# Mutating a minibinder against a UspA domain protein

The target is a UspA domain-containing protein from Halomonadaceae. Its binding site consists mainly of an extended loop and the helical stretch that follows.

Target sequence: MFKSLLVPIDGSEDSHIALNVACQLAAPVQGKLYLLNVRDPYPQLHDAELLSVEAAIKAASVETANREGRAILDAALDTLPSFPGYNGEFDLLVKQGSPARVIVSEAERLGVDAIVMGSRGVGQFKGLMIGSVSHKVTHVAKCRVICVHETPHQHATRATHEFVDVD

Starting binder, 66 residues: EIEVSEEKLEKFPKFEEKLKKKLKEKNKNFESEAKESDDSLEVRLKIKDKDGEEVGAFQFIFEAEQ

Every structure here, like every gain, loss or tie, is computed rather than measured.

The binder's third strand forms backbone hydrogen bonds with target P43, L45, A60 and V62. Its second strand lays R44 and K46 against target Y42, while its helix covers target L50, V53, A56 and I57. Each round mutates the incumbent, the best binder so far.

## Round 1: K11->S + K46->N

Q: Should I prioritize K11->S + K46->N when choosing which binders to make?

A: No, predicted binding falls sharply. Binder K46 rests against target Y42, while K11 has no steady contact. The variant cannot be placed reliably on the target. Disturbed Y42 packing is a plausible cause, but neither mutation is tested alone.

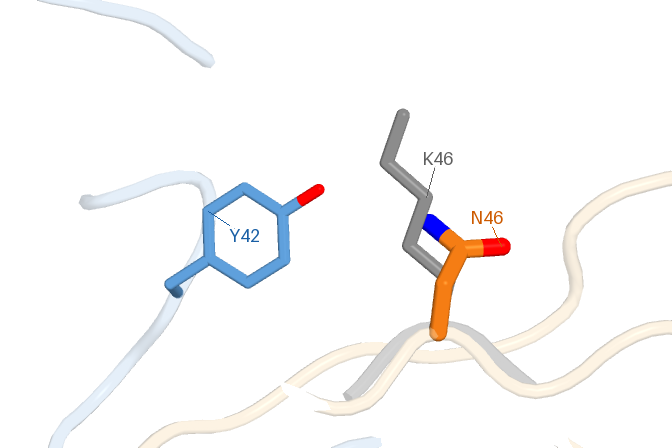
K46->N beside target Y42, with the old side chain gray, the new one orange and the target's residues blue. Only one of the repeated predictions is pictured each time, with dashes for its possible hydrogen bonds; the text follows the consensus of the predictions, so the two can differ.

## Round 2: F30->V + K46->Q

Q: Up, down, or flat: predicted binding after F30->V + K46->Q?

A: Far down, with no dependable model of the complex. The lysine against target Y42 is again replaced. Binder F30, on the first strand, has no lasting target contact, but shrinking it could loosen the binder's own fold.

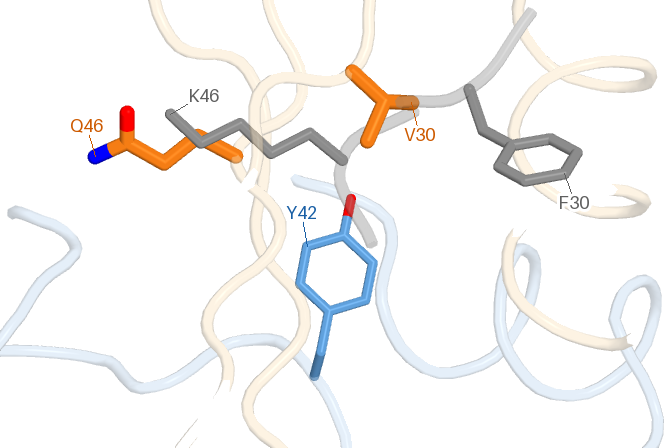
F30->V + K46->Q, shown with target Y42.

## Round 3: L45->F + F58->Y

Q: Is the L45->F + F58->Y variant predicted to lose affinity?

A: Yes, a great deal. Binder F58, on the third strand, sits against target L45 and A60, while the binder's own L45 only grazes target Y42. The variant's placement is uncertain. A hydroxyl may be costly on that nonpolar patch, or added bulk may strain the second strand.

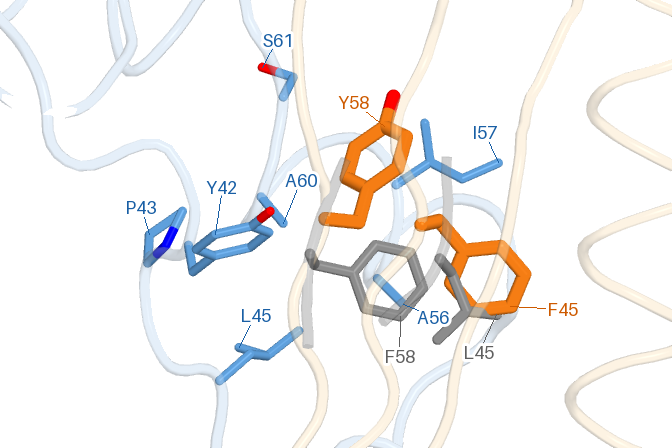
L45->F + F58->Y among target residues including Y42, L45 and A60.

## Round 4: I61->E

Q: What is the expected binding outcome of I61->E?

A: Probably diminished binding. Binder I61, on the third strand, lies against target Q44, and the glutamate variant has no trustworthy binding geometry. Although glutamine has a polar tip, its methylene groups may be better served by a nonpolar neighbour.

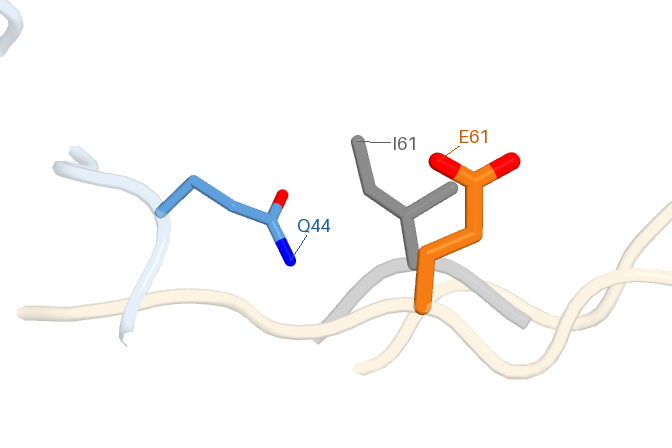
I61->E beside target Q44.

## Round 5: K46->T + F60->L

Q: Does K46->T + F60->L deserve priority?

A: Not particularly; predicted binding is about the same, so the incumbent stays. Binder T46 hydrogen-bonds to target Y42 in place of lysine's packing. Binder L60 keeps phenylalanine's contact with target L50 but not L45, and binder Q59 loses its backbone hydrogen bond to that L45. Gains and losses may cancel. At least in this pairing, lysine 46 is replaceable.

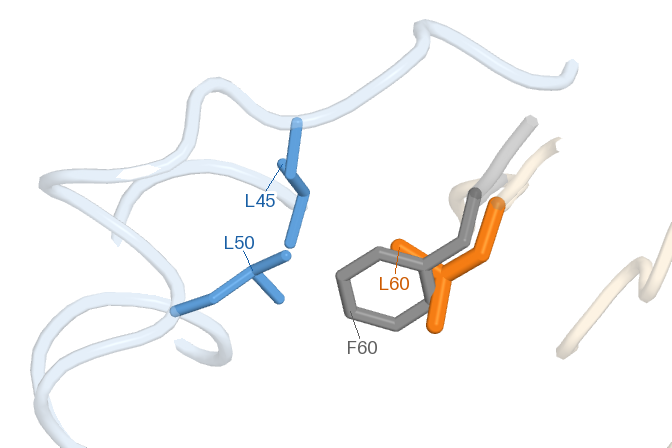
F60->L with target L45 and L50.

## Round 6: R44->D

Q: Does computed binding go up, down, or stay flat after R44->D?

A: Steeply down. Binder R44 leans on target Y42, and with aspartate no convincing complex emerges. Arginine offers an aromatic ring a long chain and a flat, positive end, which a short acid probably cannot replace.

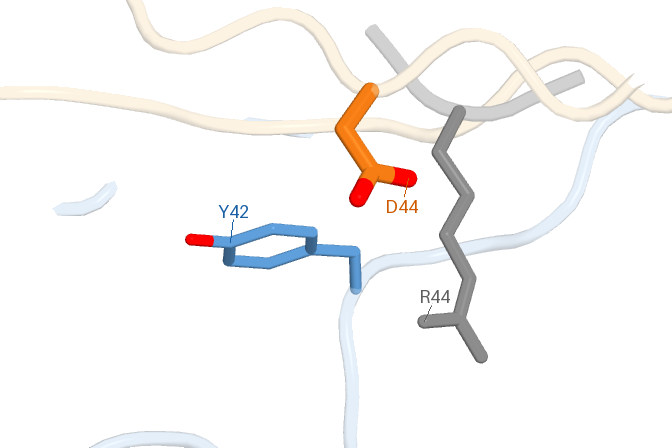
R44->D beside target Y42.

## Round 7: F15->M + L19->Y

Q: Does the F15->M + L19->Y variant lose modelled affinity?

A: Yes, heavily. On the binder's helix, F15 covers target L50, V53 and A56, and L19 meets target V53 and I57. The new contacts cannot be assigned reliably. Removing one ring or adding a bulky, more polar one could each spoil this hydrophobic fit.

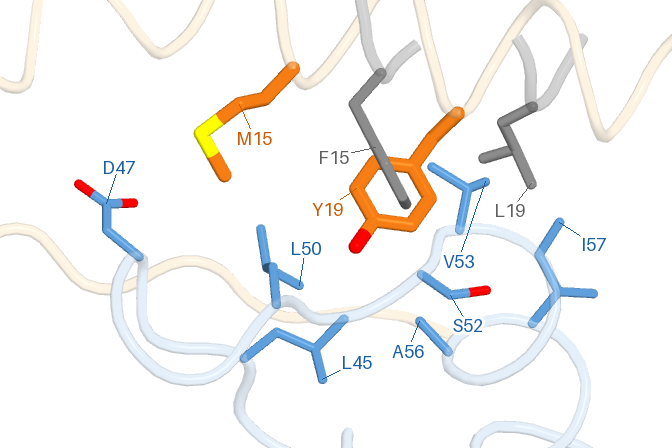
F15->M + L19->Y with target residues including L50, V53, A56 and I57.

## Round 8: L45->M + F58->L

Q: What should we expect from L45->M + F58->L?

A: Probably weaker binding, with the variant's position unresolved. Binder L45 hardly reaches target Y42, whereas F58 presses on target L45 and A60. Both replacements remain hydrophobic, which suggests that shape also matters at one or both positions.

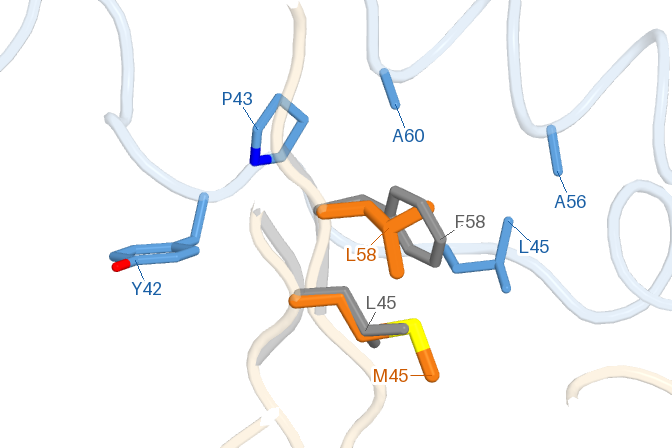
L45->M + F58->L near target Y42, L45 and A60.

## Round 9: R44->E + F58->W

Q: Should I put R44->E + F58->W high on my list?

A: No, computed binding drops steeply, and no reliable arrangement is found. An acid again replaces the arginine against target Y42, and tryptophan may crowd target L45 and A60. The result echoes R44->D, though here the blame cannot be divided.

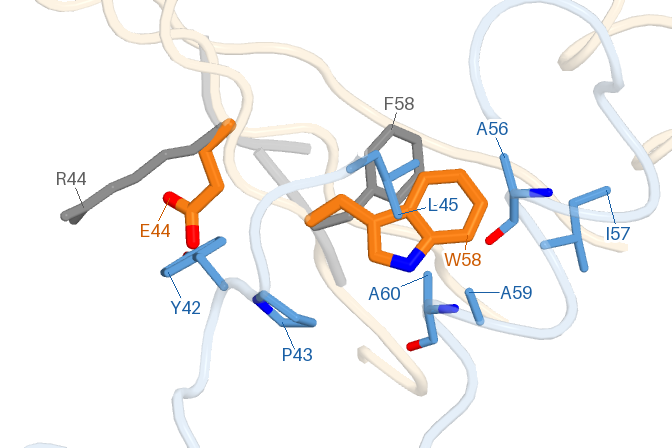
R44->E + F58->W laid onto the incumbent's pose, near target Y42, L45 and A60.

## Round 10: K26->E + Q59->R

Q: Up, down, or flat: modelled binding after K26->E + Q59->R?

A: Up, and both mutations carry forward. Like glutamine, binder R59 nestles against target Y42 and Q44, hydrogen-bonds to the Y42 backbone, and pairs its own backbone with target P43 and L45. It also forms a salt bridge with target D40.

Binder position 26, on the helix, has no steady contact before or after, so the bridge is the likelier explanation, though not an isolated one. The gain comes despite binder K18 loosening from target V53 and binder K22 losing its bridge to target E54.

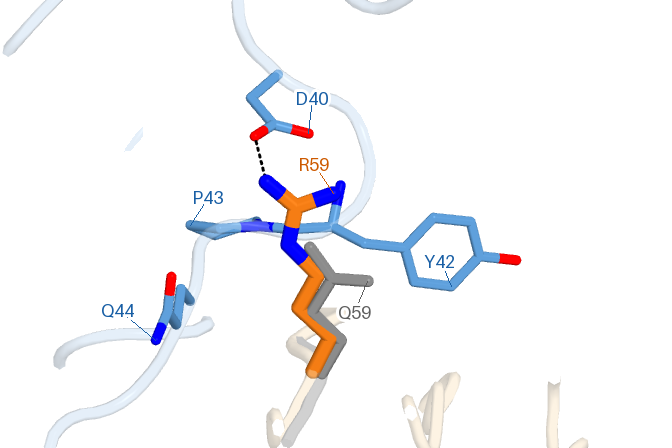
Q59->R with target D40, Y42, P43 and Q44.

## Round 11: K18->R

Q: Is the K18->R variant expected to lose affinity?

A: No, predicted affinity is roughly preserved, and the incumbent stays. Either side chain at this helix position merely brushes target V53, so exchanging long, positive residues seems to matter little.

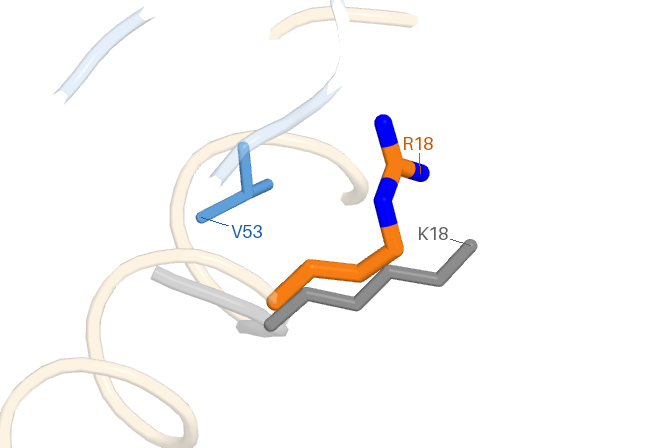
K18->R beside target V53.

## Round 12: F15->H

Q: What is the expected binding outcome of F15->H?

A: Probably diminished binding. Binder F15 covers target L50, V53 and A56, but histidine holds no steady contact. Binder F60 also leaves target L45, and the incumbent's salt bridge from K8 to target D47 disappears. A smaller, polar ring appears ill suited to this nonpolar patch.

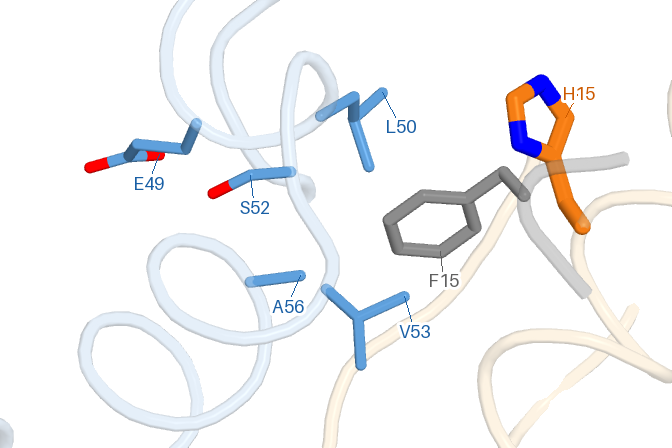
F15->H with target residues including L50, V53 and A56.

## Round 13: A57->V + F58->T

Q: Should I prioritize making A57->V + F58->T?

A: No, predicted binding falls a long way, leaving no credible placement. Binder A57 touches target Y42 and shares a backbone hydrogen bond with target A60. Valine and threonine generally suit strands, but valine may crowd Y42, and threonine may cover target L45 and A60 poorly.

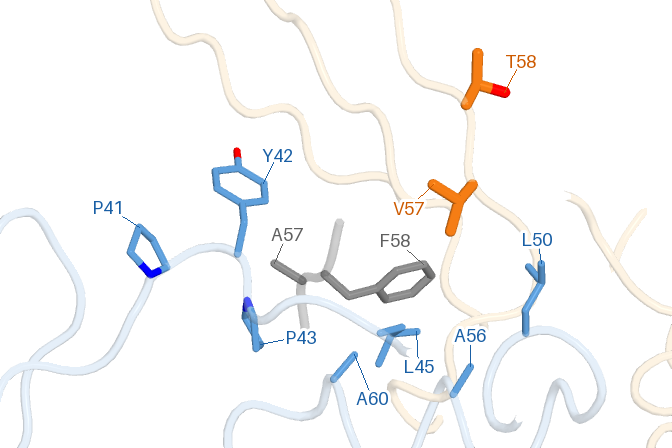
A57->V + F58->T laid onto the incumbent's pose, near target Y42, L45 and A60.

## Round 14: P13->Q

Q: Up, down, or flat: predicted binding after P13->Q?

A: Up, giving a new incumbent. Neither residue steadily touches the target. Elsewhere, binder F12 now meets target L50, binder F60 meets target H46, and binder K22 regains its bridge to target E54. Proline lacks a backbone amide hydrogen and constrains a helix, so replacing it may let this helix settle better.

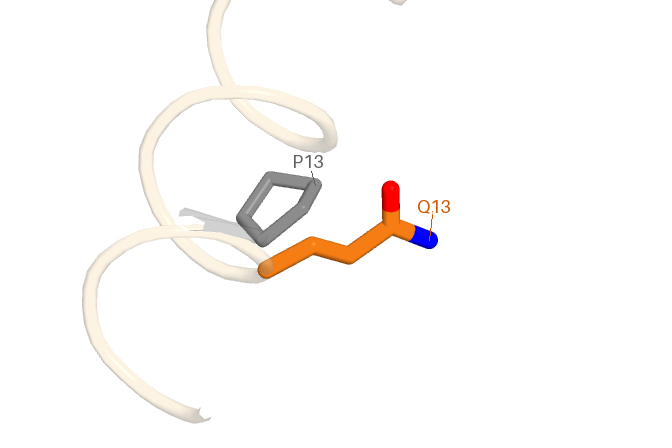
P13->Q, with no target residue close enough to be drawn.

## Round 15: K8->R + A34->E

Q: Does the K8->R + A34->E variant lose computed affinity?

A: No, it gains predicted affinity, and both mutations join the incumbent. On the binder's helix, R8 keeps lysine's salt bridge to target D47. Binder position 34, on the first strand, makes no steady contact either way. Arginine may engage the carboxylate better, but the contacts alone do not explain the gain or assign credit.

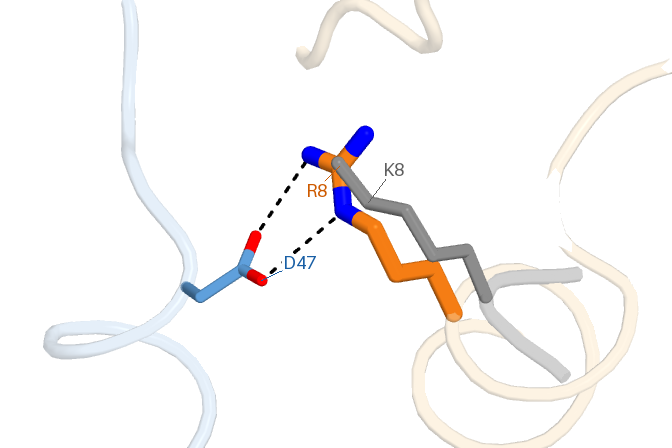
K8->R beside target D47.

## Round 16: F15->A

Q: What should we expect from F15->A?

A: Probably much weaker binding, with no well-defined complex. Alanine's methyl group presumably cannot span target L50, V53 and A56 as the phenyl ring does. Taken with histidine, this suggests that the position needs both bulk and nonpolar character.

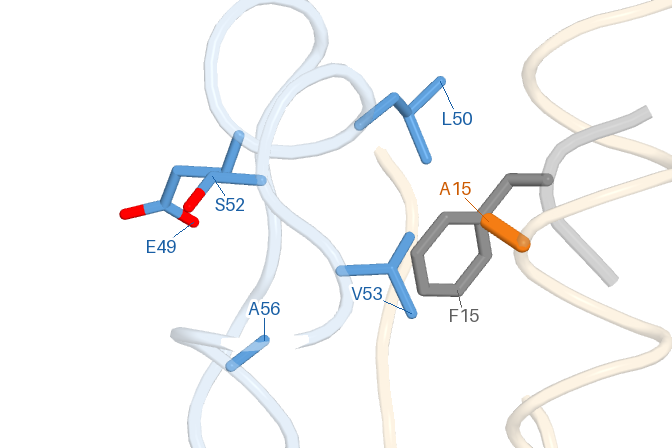
F15->A with target residues including L50, V53 and A56.

## Round 17: F58->Y + R59->W

Q: Does F58->Y + R59->W deserve priority?

A: No, modelled binding falls sharply, and the variant's placement is unreliable. Tryptophan cannot reproduce binder R59's salt bridge to target D40, and tyrosine again adds a hydroxyl to the ring facing target L45 and A60. Either could be responsible.

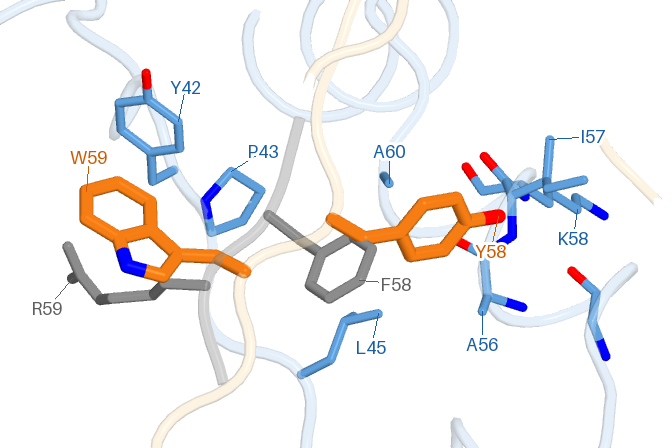
F58->Y + R59->W laid onto the incumbent's pose, near target Y42, L45 and A60.

## The resulting design

The overall best is the round 15 design, carrying K8->R + P13->Q + K26->E + A34->E + Q59->R. Its predicted binding is far better than the starting binder's, and its interface is modelled with confidence.

Final sequence: EIEVSEERLEKFQKFEEKLKKKLKEENKNFESEEKESDDSLEVRLKIKDKDGEEVGAFRFIFEAEQ

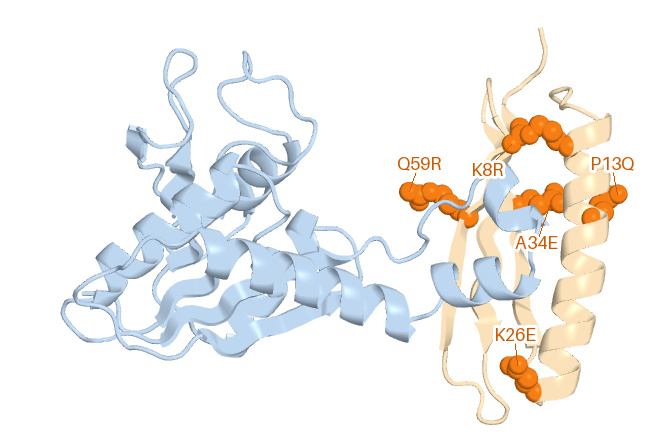
The whole final complex, with the target pale blue, the binder pale orange and side chains that differ from the start as orange spheres.

## What this target wants from a binder

The predictions favor a strand whose backbone pairs with the target through binder V55, A57 and R59. Along it, they favor arginine at 59 reaching target D40, phenylalanine at 58 against target L45 and A60, and nonpolar side chains at 60 and 61 against target L50 and Q44, respectively. Binder R44, K46 and A57 gather around target Y42, with threonine tolerated at 46 alongside F60->L.

On the binder's helix, they favor a large nonpolar ring at 15, flanked by F12 and L19, over target L50, V53, A56 and I57. They also favor glutamine over proline at 13, and the best design places arginine at 8 opposite target D47.

The clearest things to avoid, by these predictions, are a small or polar residue at binder position 15, aspartate at 44 and glutamate at 61. Replacing F58 also looks risky: every variant that does so fares worse, although each carries a second mutation.